# Binding a strand edge and its flanking helices on a Flavobterium hydrolase

This site on an alpha/beta hydrolase from Flavobterium posed a mixed chemical problem. A strand edge offered backbone groups in need of hydrogen bonds, while the helices beside it presented aliphatic and aromatic side chains, bordered by polar and charged loops. A 64-residue minibinder had to suit all of them in one pose.

Target sequence: MKKLFLFLLLSFSITMFSQKVKDSVLSRKMDKYRDLSVSVPASYSKDSKKTYPLIVLLDGDYLFDAFEGAIKYGNYWDDLPEVIIVGLHQNEDDERFEDCTMDATTGLPEGKGEKFFEFIGGELLPYIQSKYRVGNFKAIAGHDITAGYINLFLYKDIP

Starting binder: GKIIKISVDDPDDDYITVTIRVVDPDDDDDDDDEVIEIPVEKKDVFYPPFFSPGFSIVIWNDDD

Predicted complex (target, then binder):
């Protein structure tokens, strides 16, 4: 009895520390839940007052592990700052395309691409800031199609 | 406050180009952005996906 209880406690502890955090946020702009992966830096649980820069990673389902690994590697050598990483999943067929819809003539977001911009600035960022100790420095990262989309954040106000 | 974009291109067999662009969002004339281009030998690249062609990151600071 006592041995089994001890093993369960140890198993629970190991699972708690070794697992990537998964989360979901309701988007009223996009009328659906959006899935997230979250990584906090090693010092997050050790200093309850410290805030951290935030990186929102688009294509943040399949890119998340590689990106997190690169950050943690840089943290180990003191080459990169400790940051909070939020990977925004774009799992469904066409979701990546729809999220990043742009008018080719104006270069402005269109249709669901406009809603996605409003979701990130008006819903996602406030949600993350309410749940994690996010500082004033923020970033959005992408690759290929999503790298093109984030150009919108150079020229538009972010709520 | 100013916004920083970092992007990576692959124009050469031996080098990638890391471009740093500083943008003032209060100025609607993008012709006067500050731009710095840094060639990096491909053998010296350590932090994928940060330095993979097609990567971009946009960084800003919210005022209090």
């Amino acid at each position: 009895m006592k041995k089994l209880f001890l093993f369960l406690l140890l198993s629970f502890s190991i699972t708690m520390f070794s697992q990537k955090v998964k989360d979901s946020v309701l988007s009223r702009k996009m009328d659906k839940y959006r899935d997230l992966s979250v990584s906090v830096p090693a010092s997050y649980s050790k200093d309850s007052k410290k805030t951290y820069p935030l990186i929102v990673l688009l294509d943040g389902d399949y890119l998340f592990d590689a990106f997190e690994g690169a950050i943690k590697y840089g943290n180990y050598w003191d080459d990169l700052p400790e940051v909070i990483i939020v990977g925004l999943h774009q799992n469904e067929d066409d979701e990546r395309f729809e999220d990043c819809t742009m008018d080719a003539t104006t270069g402005l977001p269109e249709g669901k691409g406009e809603k996605f911009f409003e979701f990130i600035g008006g819903e996602l960022l406030p949600y993350i800031q309410s749940k994690y100790r996010v500082g004033n420095f923020k970033a959005i990262a992408g690759h290929d199609i999503t790298a093109g989309y984030i150009n919108l954040f150079l020229y538009k106000d972010i709520p | 406050g100013k916004i920083i974009k970092i992007s990576v291109d692959d124009p050469d067999d031996d080098y990638i180009t890391v471009t740093i662009r500083v943008v003032d969002p209060d100025d609607d004339d993008d012709d006067d952005d500050e731009v710095i281009e840094i060639p990096v030998e491909k053998k010296d690249v350590f932090y994928p996906p940060f330095f993979s062609p097609g990567f971009s990151i946009v960084i800003w600071n919210d005022d209090d």

Every structure and effect on binding described here was computed rather than measured.

In the starting model, the binder's fourth strand and the adjoining Asp62 paired with the target backbone from Asn136 to Asp144. Binder Pro49 and Phe50 rested on the helix carrying target Phe67, while binder Ile3, Lys5 and Val23 met the helix carrying target Leu154. All mutations were in the binder, and each variant was compared with the working design, the best found up to that point.

## Asn61→Gln + Asp62→Tyr

Asn61→Gln + Asp62→Tyr was predicted to bind far more loosely than the starting design. Asn61 had touched target Asn136 and Phe137, and Asp62 had formed a salt bridge with target Lys138. Tyrosine could not supply that charge, a possible cause, but the variant had no reliable pose to inspect.

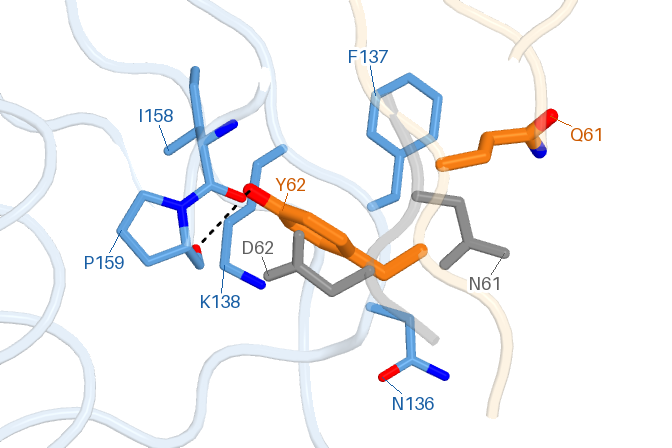
Asn61→Gln + Asp62→Tyr near target Asn136, Phe137 and Lys138, with old side chains gray, new ones orange and target residues blue. Each close-up shows one of several predicted models, with close polar atoms joined by dashes; only those that persist from model to model count as bonds in the text.

## Ile3→Arg + Asn61→Tyr

With Ile3→Arg + Asn61→Tyr in place, predicted binding improved, and both mutations were carried forward. Arg3 kept isoleucine's contact with target Leu154, reached Ile158 and hydrogen-bonded to the backbone of Phe153 and Lys156. Arginine generally suits the exposed carbonyls at a helix end. Tyr61 added a hydrogen bond to target Asn136, so either mutation could have supplied the gain.

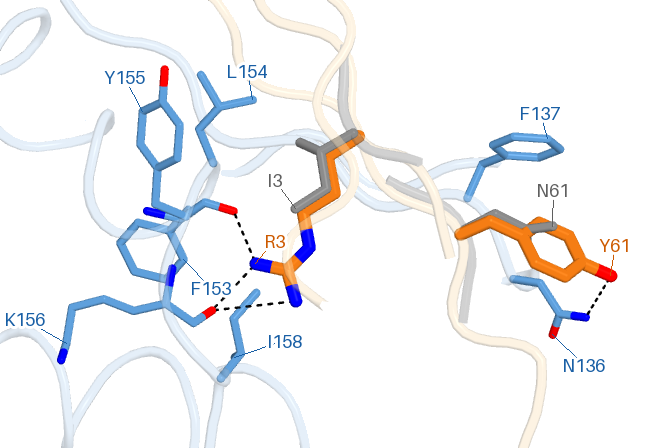
Ile3→Arg + Asn61→Tyr with target Asn136, Phe137, Phe153, Leu154 and Lys156.

## Lys5→Arg + Val58→Phe

The Lys5→Arg + Val58→Phe variant was a much weaker binder in the model and could not be placed with confidence. Lys5 had hydrogen-bonded to target Asn151, and Val58 had nestled among target Ile150, Phe153 and Leu154. A phenyl ring may have overfilled that space, although arginine could also have contributed.

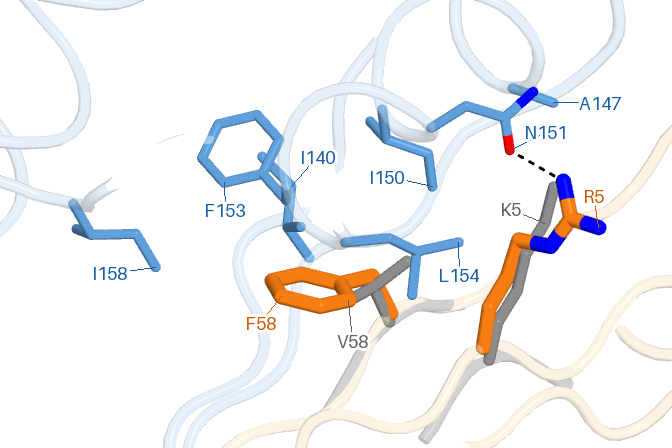
Lys5→Arg + Val58→Phe with target Ile150, Asn151, Phe153 and Leu154.

## Gly54→Asp + Asp62→Asn

Modelled binding moved downward after Gly54→Asp + Asp62→Asn. Both positions kept their backbone hydrogen bonds, but Asp54 put a negative charge beside target Asp144, and Asn62 replaced the salt bridge to target Lys138 with a neutral hydrogen bond. The electrostatics plausibly suffered at both ends of the strand.

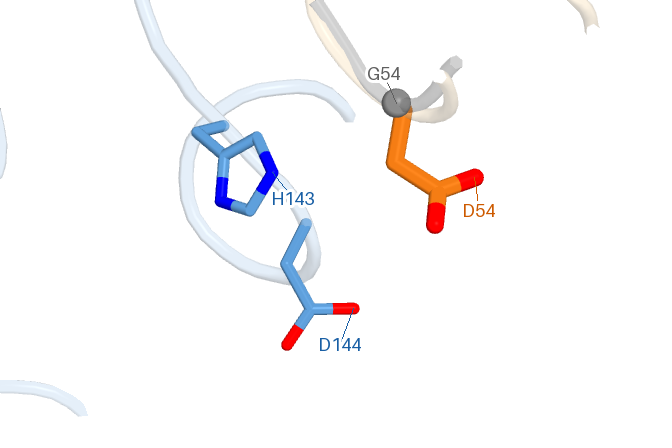
Gly54→Asp beside target His143 and Asp144.

## Arg3→Leu + Ser56→Thr

Against the working design, Arg3→Leu + Ser56→Thr was computed to bind far more weakly, with no dependable pose. Leucine's side chain could not reproduce arginine's hydrogen bonds to the target backbone. Ser56 had paired with target Gly142 and touched Ala147, and the effect of adding a methyl group there could not be separated out.

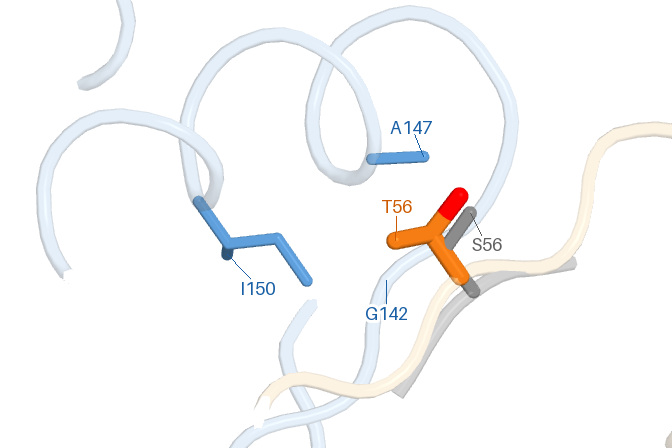
Ser56→Thr with target Gly142, Ala147 and Ile150.

## Arg3→Asp + Asp62→Glu

Predicted binding after Arg3→Asp + Asp62→Glu was far worse, and the complex was too uncertain to interpret. Aspartate was presumably a poor partner for the target carbonyls that Arg3 had engaged. Glu62 preserved the charge facing target Lys138, though on a longer side chain.

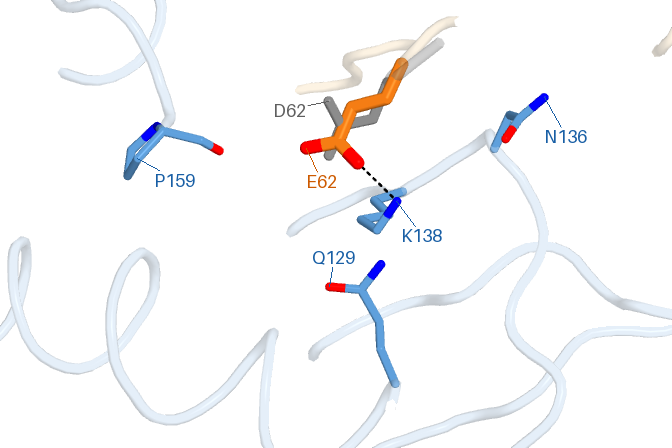
Asp62→Glu near target Gln129, Asn136 and Lys138.

## Arg3→Gln + Pro25→Met + Phe50→Tyr + Asp62→His

These mutations gave a much looser predicted binder with no settled position on the target. They removed the charges at positions 3 and 62, replaced a proline touching target Tyr155, and added a hydroxyl to the ring lying against target Ala66, Phe67 and Ala70. Any of these could have mattered.

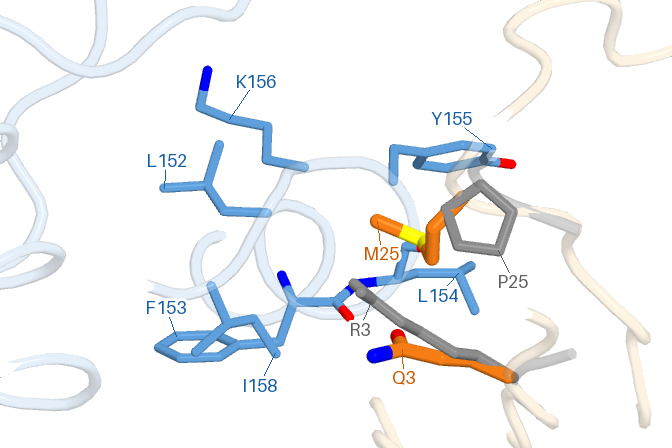
Arg3→Gln + Pro25→Met, laid onto the earlier design's pose, near target Phe153, Tyr155 and Lys156.

## Arg3→Val + Pro48→Leu + Val58→Ile + Tyr61→Asn

With this set in place, the binder was expected to bind worse. Val3 touched only target Leu154, and Asn61 lacked tyrosine's hydrogen bond to target Asn136. Ile58 kept valine's partners and Leu48 made no steady contact, so the lost polar contacts seemed the likelier cause.

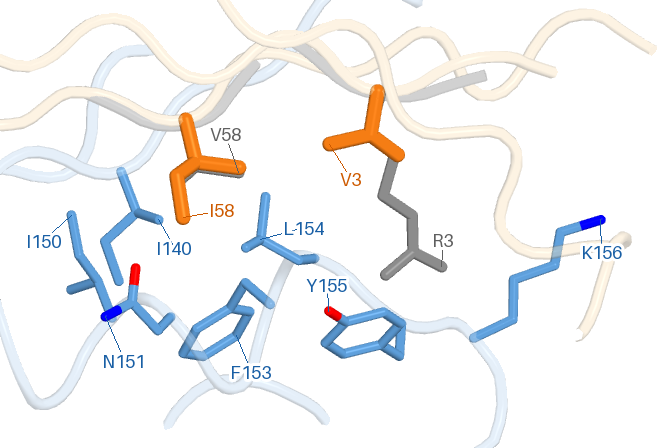
Arg3→Val + Val58→Ile with target Ile140, Ile150, Phe153 and Leu154.

## Ile59→Phe + Asp63→Gln

The Ile59→Phe + Asp63→Gln variant was a weaker predicted binder than the working design. Phe59 retained target Ala139 and also reached Phe137, while position 63 lost only a glancing contact with target Asn136. The contacts did not explain the decline.

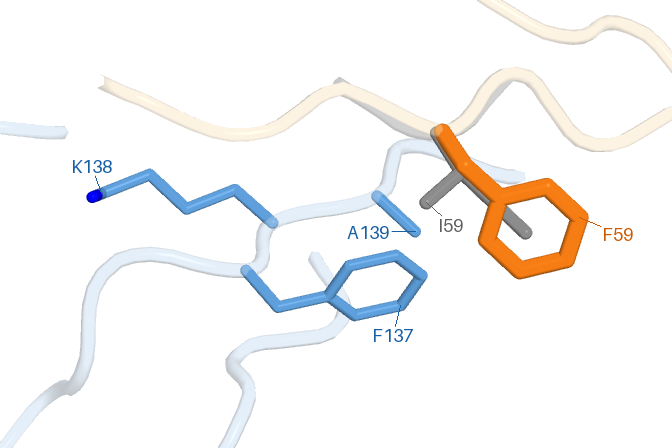
Ile59→Phe beside target Phe137, Lys138 and Ala139.

## Arg3→Lys + Ile57→Leu + Val58→Ile + Tyr61→Trp

Modelled binding moved neither clearly up nor down, and the working design stayed unchanged. Lys3 preserved the hydrogen bonds to the backbone of target Phe153 and Lys156, suggesting that another long cation could serve. Leu57 lost target Ile55, Ile58 added packing against target Ile140, and Trp61 kept target Phe137 but lost Asn136. Gains and losses may have cancelled.

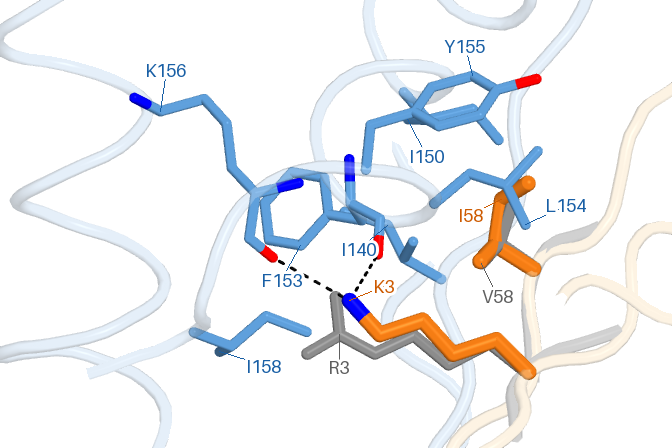
Arg3→Lys + Val58→Ile with target Ile140, Phe153, Leu154 and Lys156.

## Lys43→Arg + Phe55→Met

Against the working design, Lys43→Arg + Phe55→Met was predicted to bind more tightly, and both were kept. Phe55 had touched target Phe67 and Ala141, whereas Met55 met Leu63, Phe67, Gly142 and His143. Its flexible chain may have fitted better between helix and strand. Position 43 made no steady contact before or after, though its contribution was not isolated.

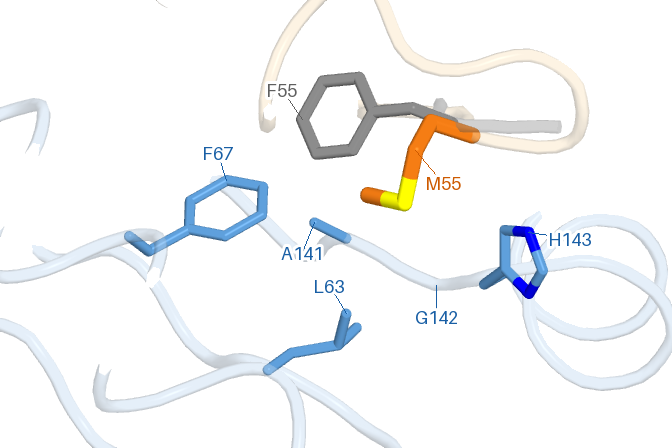
Phe55→Met among target Leu63, Phe67, Ala141 and His143.

## Arg3→His + Phe50→Trp

Computed binding after Arg3→His + Phe50→Trp was far worse. His3 still hydrogen-bonded to the target backbone, at Phe153 and Leu154, but let go of Lys156. Trp50 gained target Ala66 while losing Phe67, Ile71 and Leu80, and binder Tyr47 also lost helix contacts. The larger ring may have displaced the loop.

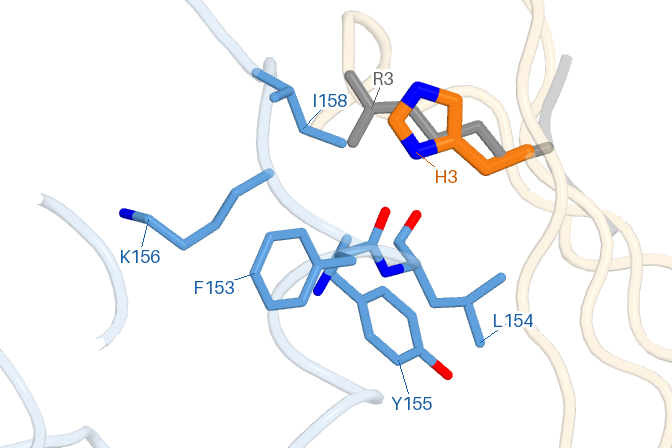
Arg3→His near target Phe153, Leu154, Lys156 and Ile158.

## Tyr61→Ser + Asp62→Thr

Tyr61→Ser + Asp62→Thr came out looser in the prediction. Ser61 kept target Phe137 but lost Asn136. Thr62 hydrogen-bonded to target Asn136 and Lys138, which apparently did not make up for losing the salt bridge and the tyrosine together.

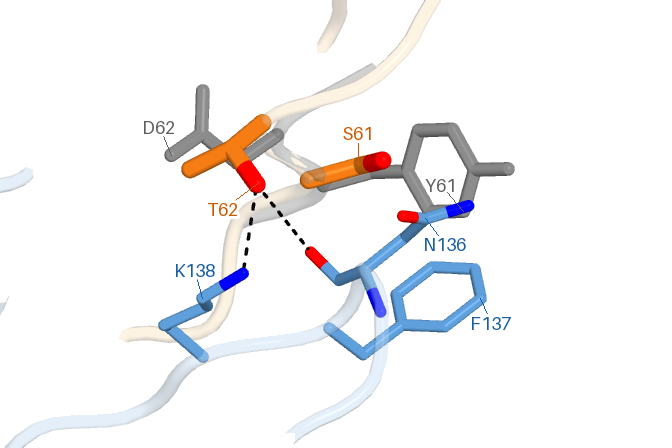
Tyr61→Ser + Asp62→Thr with target Asn136, Phe137 and Lys138.

## Phe50→Lys + Ile59→Val + Tyr61→Glu + Asp63→Glu

With these mutations, the binder was expected to bind worse. Lys50 left the patch formed by target Phe67, Ala70, Ile71 and Leu80, plausibly because a charge suited that nonpolar surface poorly. Glu61 lost the hydrogen bond to target Asn136, and binder Tyr47 lost its bond to target Asp79. Little changed at positions 59 and 63.

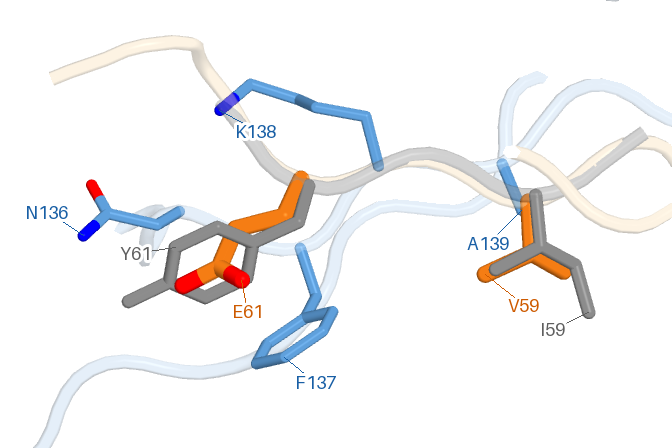
Ile59→Val + Tyr61→Glu along target Asn136, Phe137, Lys138 and Ala139.

## Arg3→Asn + Arg21→Lys + Ile57→Met + Asp63→Asn

This variant was a weaker modelled binder than the working design. Asn3 still hydrogen-bonded to the target's helix end but lost Ile158, while Lys21 gained a bond to target Tyr155. Met57 kept the same partners and Asn63 stayed unengaged. Elsewhere, binder Trp60 lost target Phe153 and binder Tyr61 lost its bond to target Asn136. No single cause stood out.

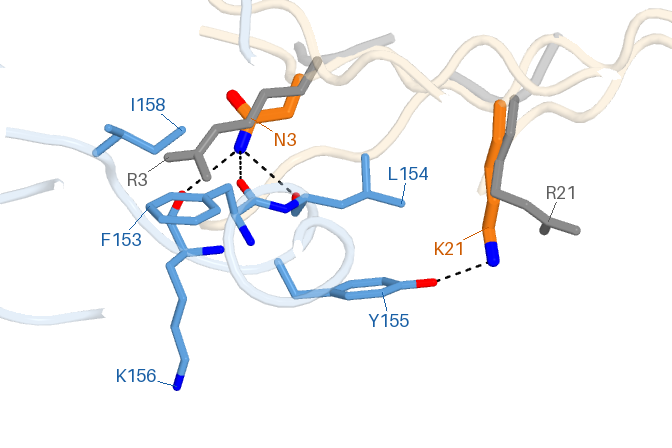
Arg3→Asn + Arg21→Lys near target Phe153, Leu154, Tyr155 and Lys156.

## Tyr47→Phe + Ser52→Arg + Val58→Ile + Asp64→Asn

Predicted binding moved downward with this combination. Tyr47 had hydrogen-bonded to target Asp79 and lain against Ala70, Tyr73, Gly74 and Leu80. Phe47 held none of these, suggesting that the hydroxyl had anchored the ring. Ile58 added target Asn151, while Arg52 and Asn64 only grazed the target.

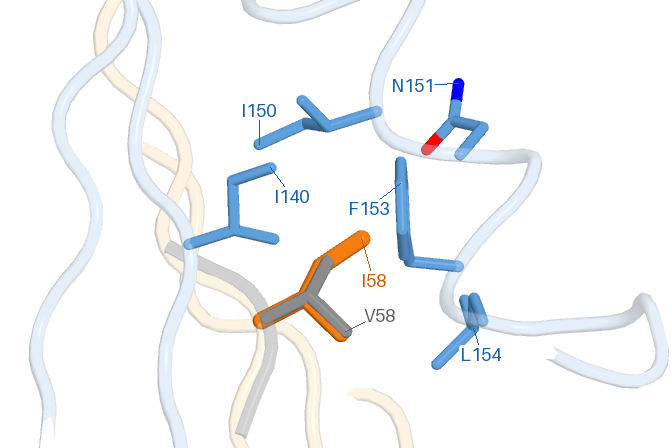
Val58→Ile among target Ile140, Ile150, Asn151, Phe153 and Leu154.

## Val23→Ala + Pro53→Glu + Ile59→Asp + Asp62→Glu

Against the working design, this variant was computed to bind far more weakly, and no trustworthy pose emerged. Alanine shortened a side chain that had touched target Leu154 and Tyr155. New acids replaced residues near target His143 and Ala139, and Glu62 lengthened the partner of target Lys138. Lost packing and misplaced charge were both plausible causes.

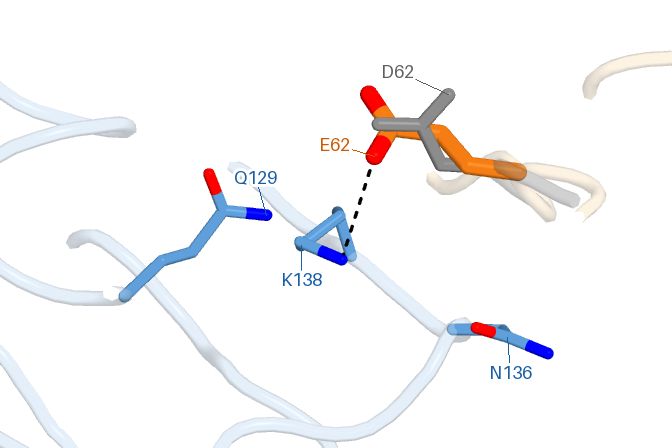
Asp62→Glu with target Gln129, Asn136 and Lys138.

## Phe46→Gln + Pro48→Leu + Ser56→Thr + Val58→Ile

Predicted binding after these mutations was better than that of the working design, and all four were carried forward. Thr56 and Ile58 kept their backbone pairing while newly reaching target Ile150 and Asn151, respectively. Both are beta-branched residues that suit strands, and each added just one carbon. Positions 46 and 48 made no steady contact, although binder Tyr47 between them lost some helix packing. Leu48, Thr56 and Ile58 had all appeared in poorer variants, so the accompanying mutations evidently mattered.

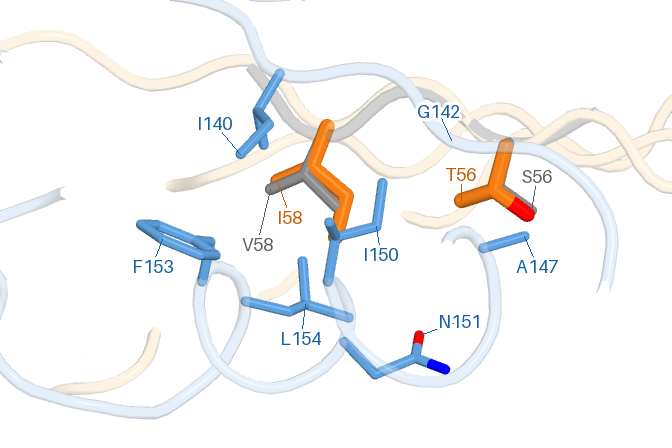
Ser56→Thr + Val58→Ile with target Gly142, Ala147, Ile150 and Asn151.

## Arg3→Ile + Pro49→Ala + Ile58→Thr + Asp63→Asn

This set was predicted to bind far more loosely, leaving the pose unresolved. Ile3 lacked arginine's side-chain donors, Ala49 removed a ring that had rested on target Ala66, Phe67 and Ala70, and Thr58 brought a hydroxyl to a largely nonpolar site. Any could have contributed, whereas Asp63 had no steady contact to lose.

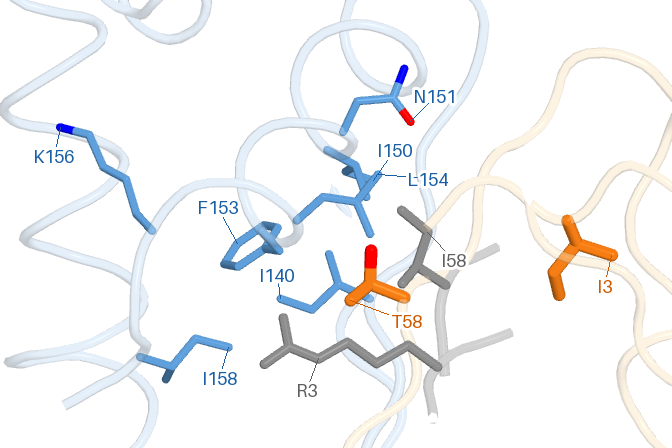
Arg3→Ile + Ile58→Thr with target Ile150, Phe153, Leu154 and Lys156.

## Ile3→Arg + Lys43→Arg + Phe46→Gln + Pro48→Leu + Phe55→Met + Ser56→Thr + Val58→Ile + Asn61→Tyr

The best design overall combined these retained mutations. It was predicted to bind far better than the starting binder, with a confidently modelled interface.

Final binder: GKRIKISVDDPDDDYITVTIRVVDPDDDDDDDDEVIEIPVEKRDVQYLPFFSPGMTIIIWYDDD

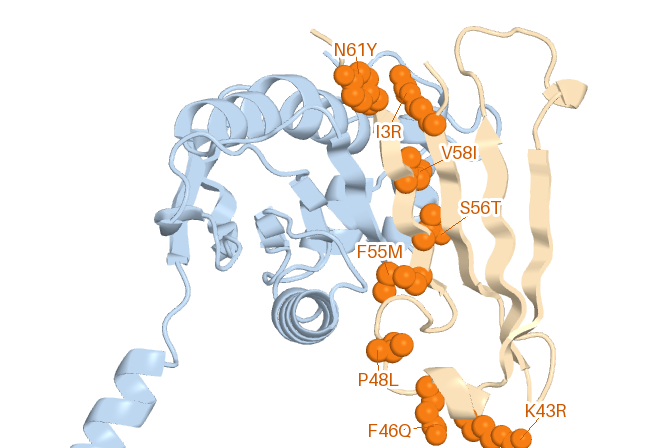
The final complex, with the target pale blue, the binder pale orange and side chains that differ from the start as orange spheres.

## What the predictions favored

The predictions favored a binder strand paired with the target backbone through positions 54, 56, 58, 60 and 62, with side chains sized to the neighboring helices. In the best design, flexible Met55 met target Leu63 and Phe67, while beta-branched Thr56 and Ile58 met target Ile150. Binder Trp60, never varied, covered target Ile140, Phe153 and Ile158, and binder Pro49 and Phe50 supplied nonpolar rings against the helix around target Phe67.

At the polar margins, the models preferred a long cation at binder position 3 for the target's helix end, an aromatic residue at 61 beside target Phe137, and aspartate at 62 for target Lys138. Every variant that replaced Asp62, or exchanged Arg3 for anything but lysine, had weaker predicted binding.

The predictions argued against an acid at binder position 54, an aromatic or polar residue at 58, replacing Phe50 and removing the Tyr47 hydroxyl. Because every variant carried several mutations, each of these preferences remained an inference from combinations.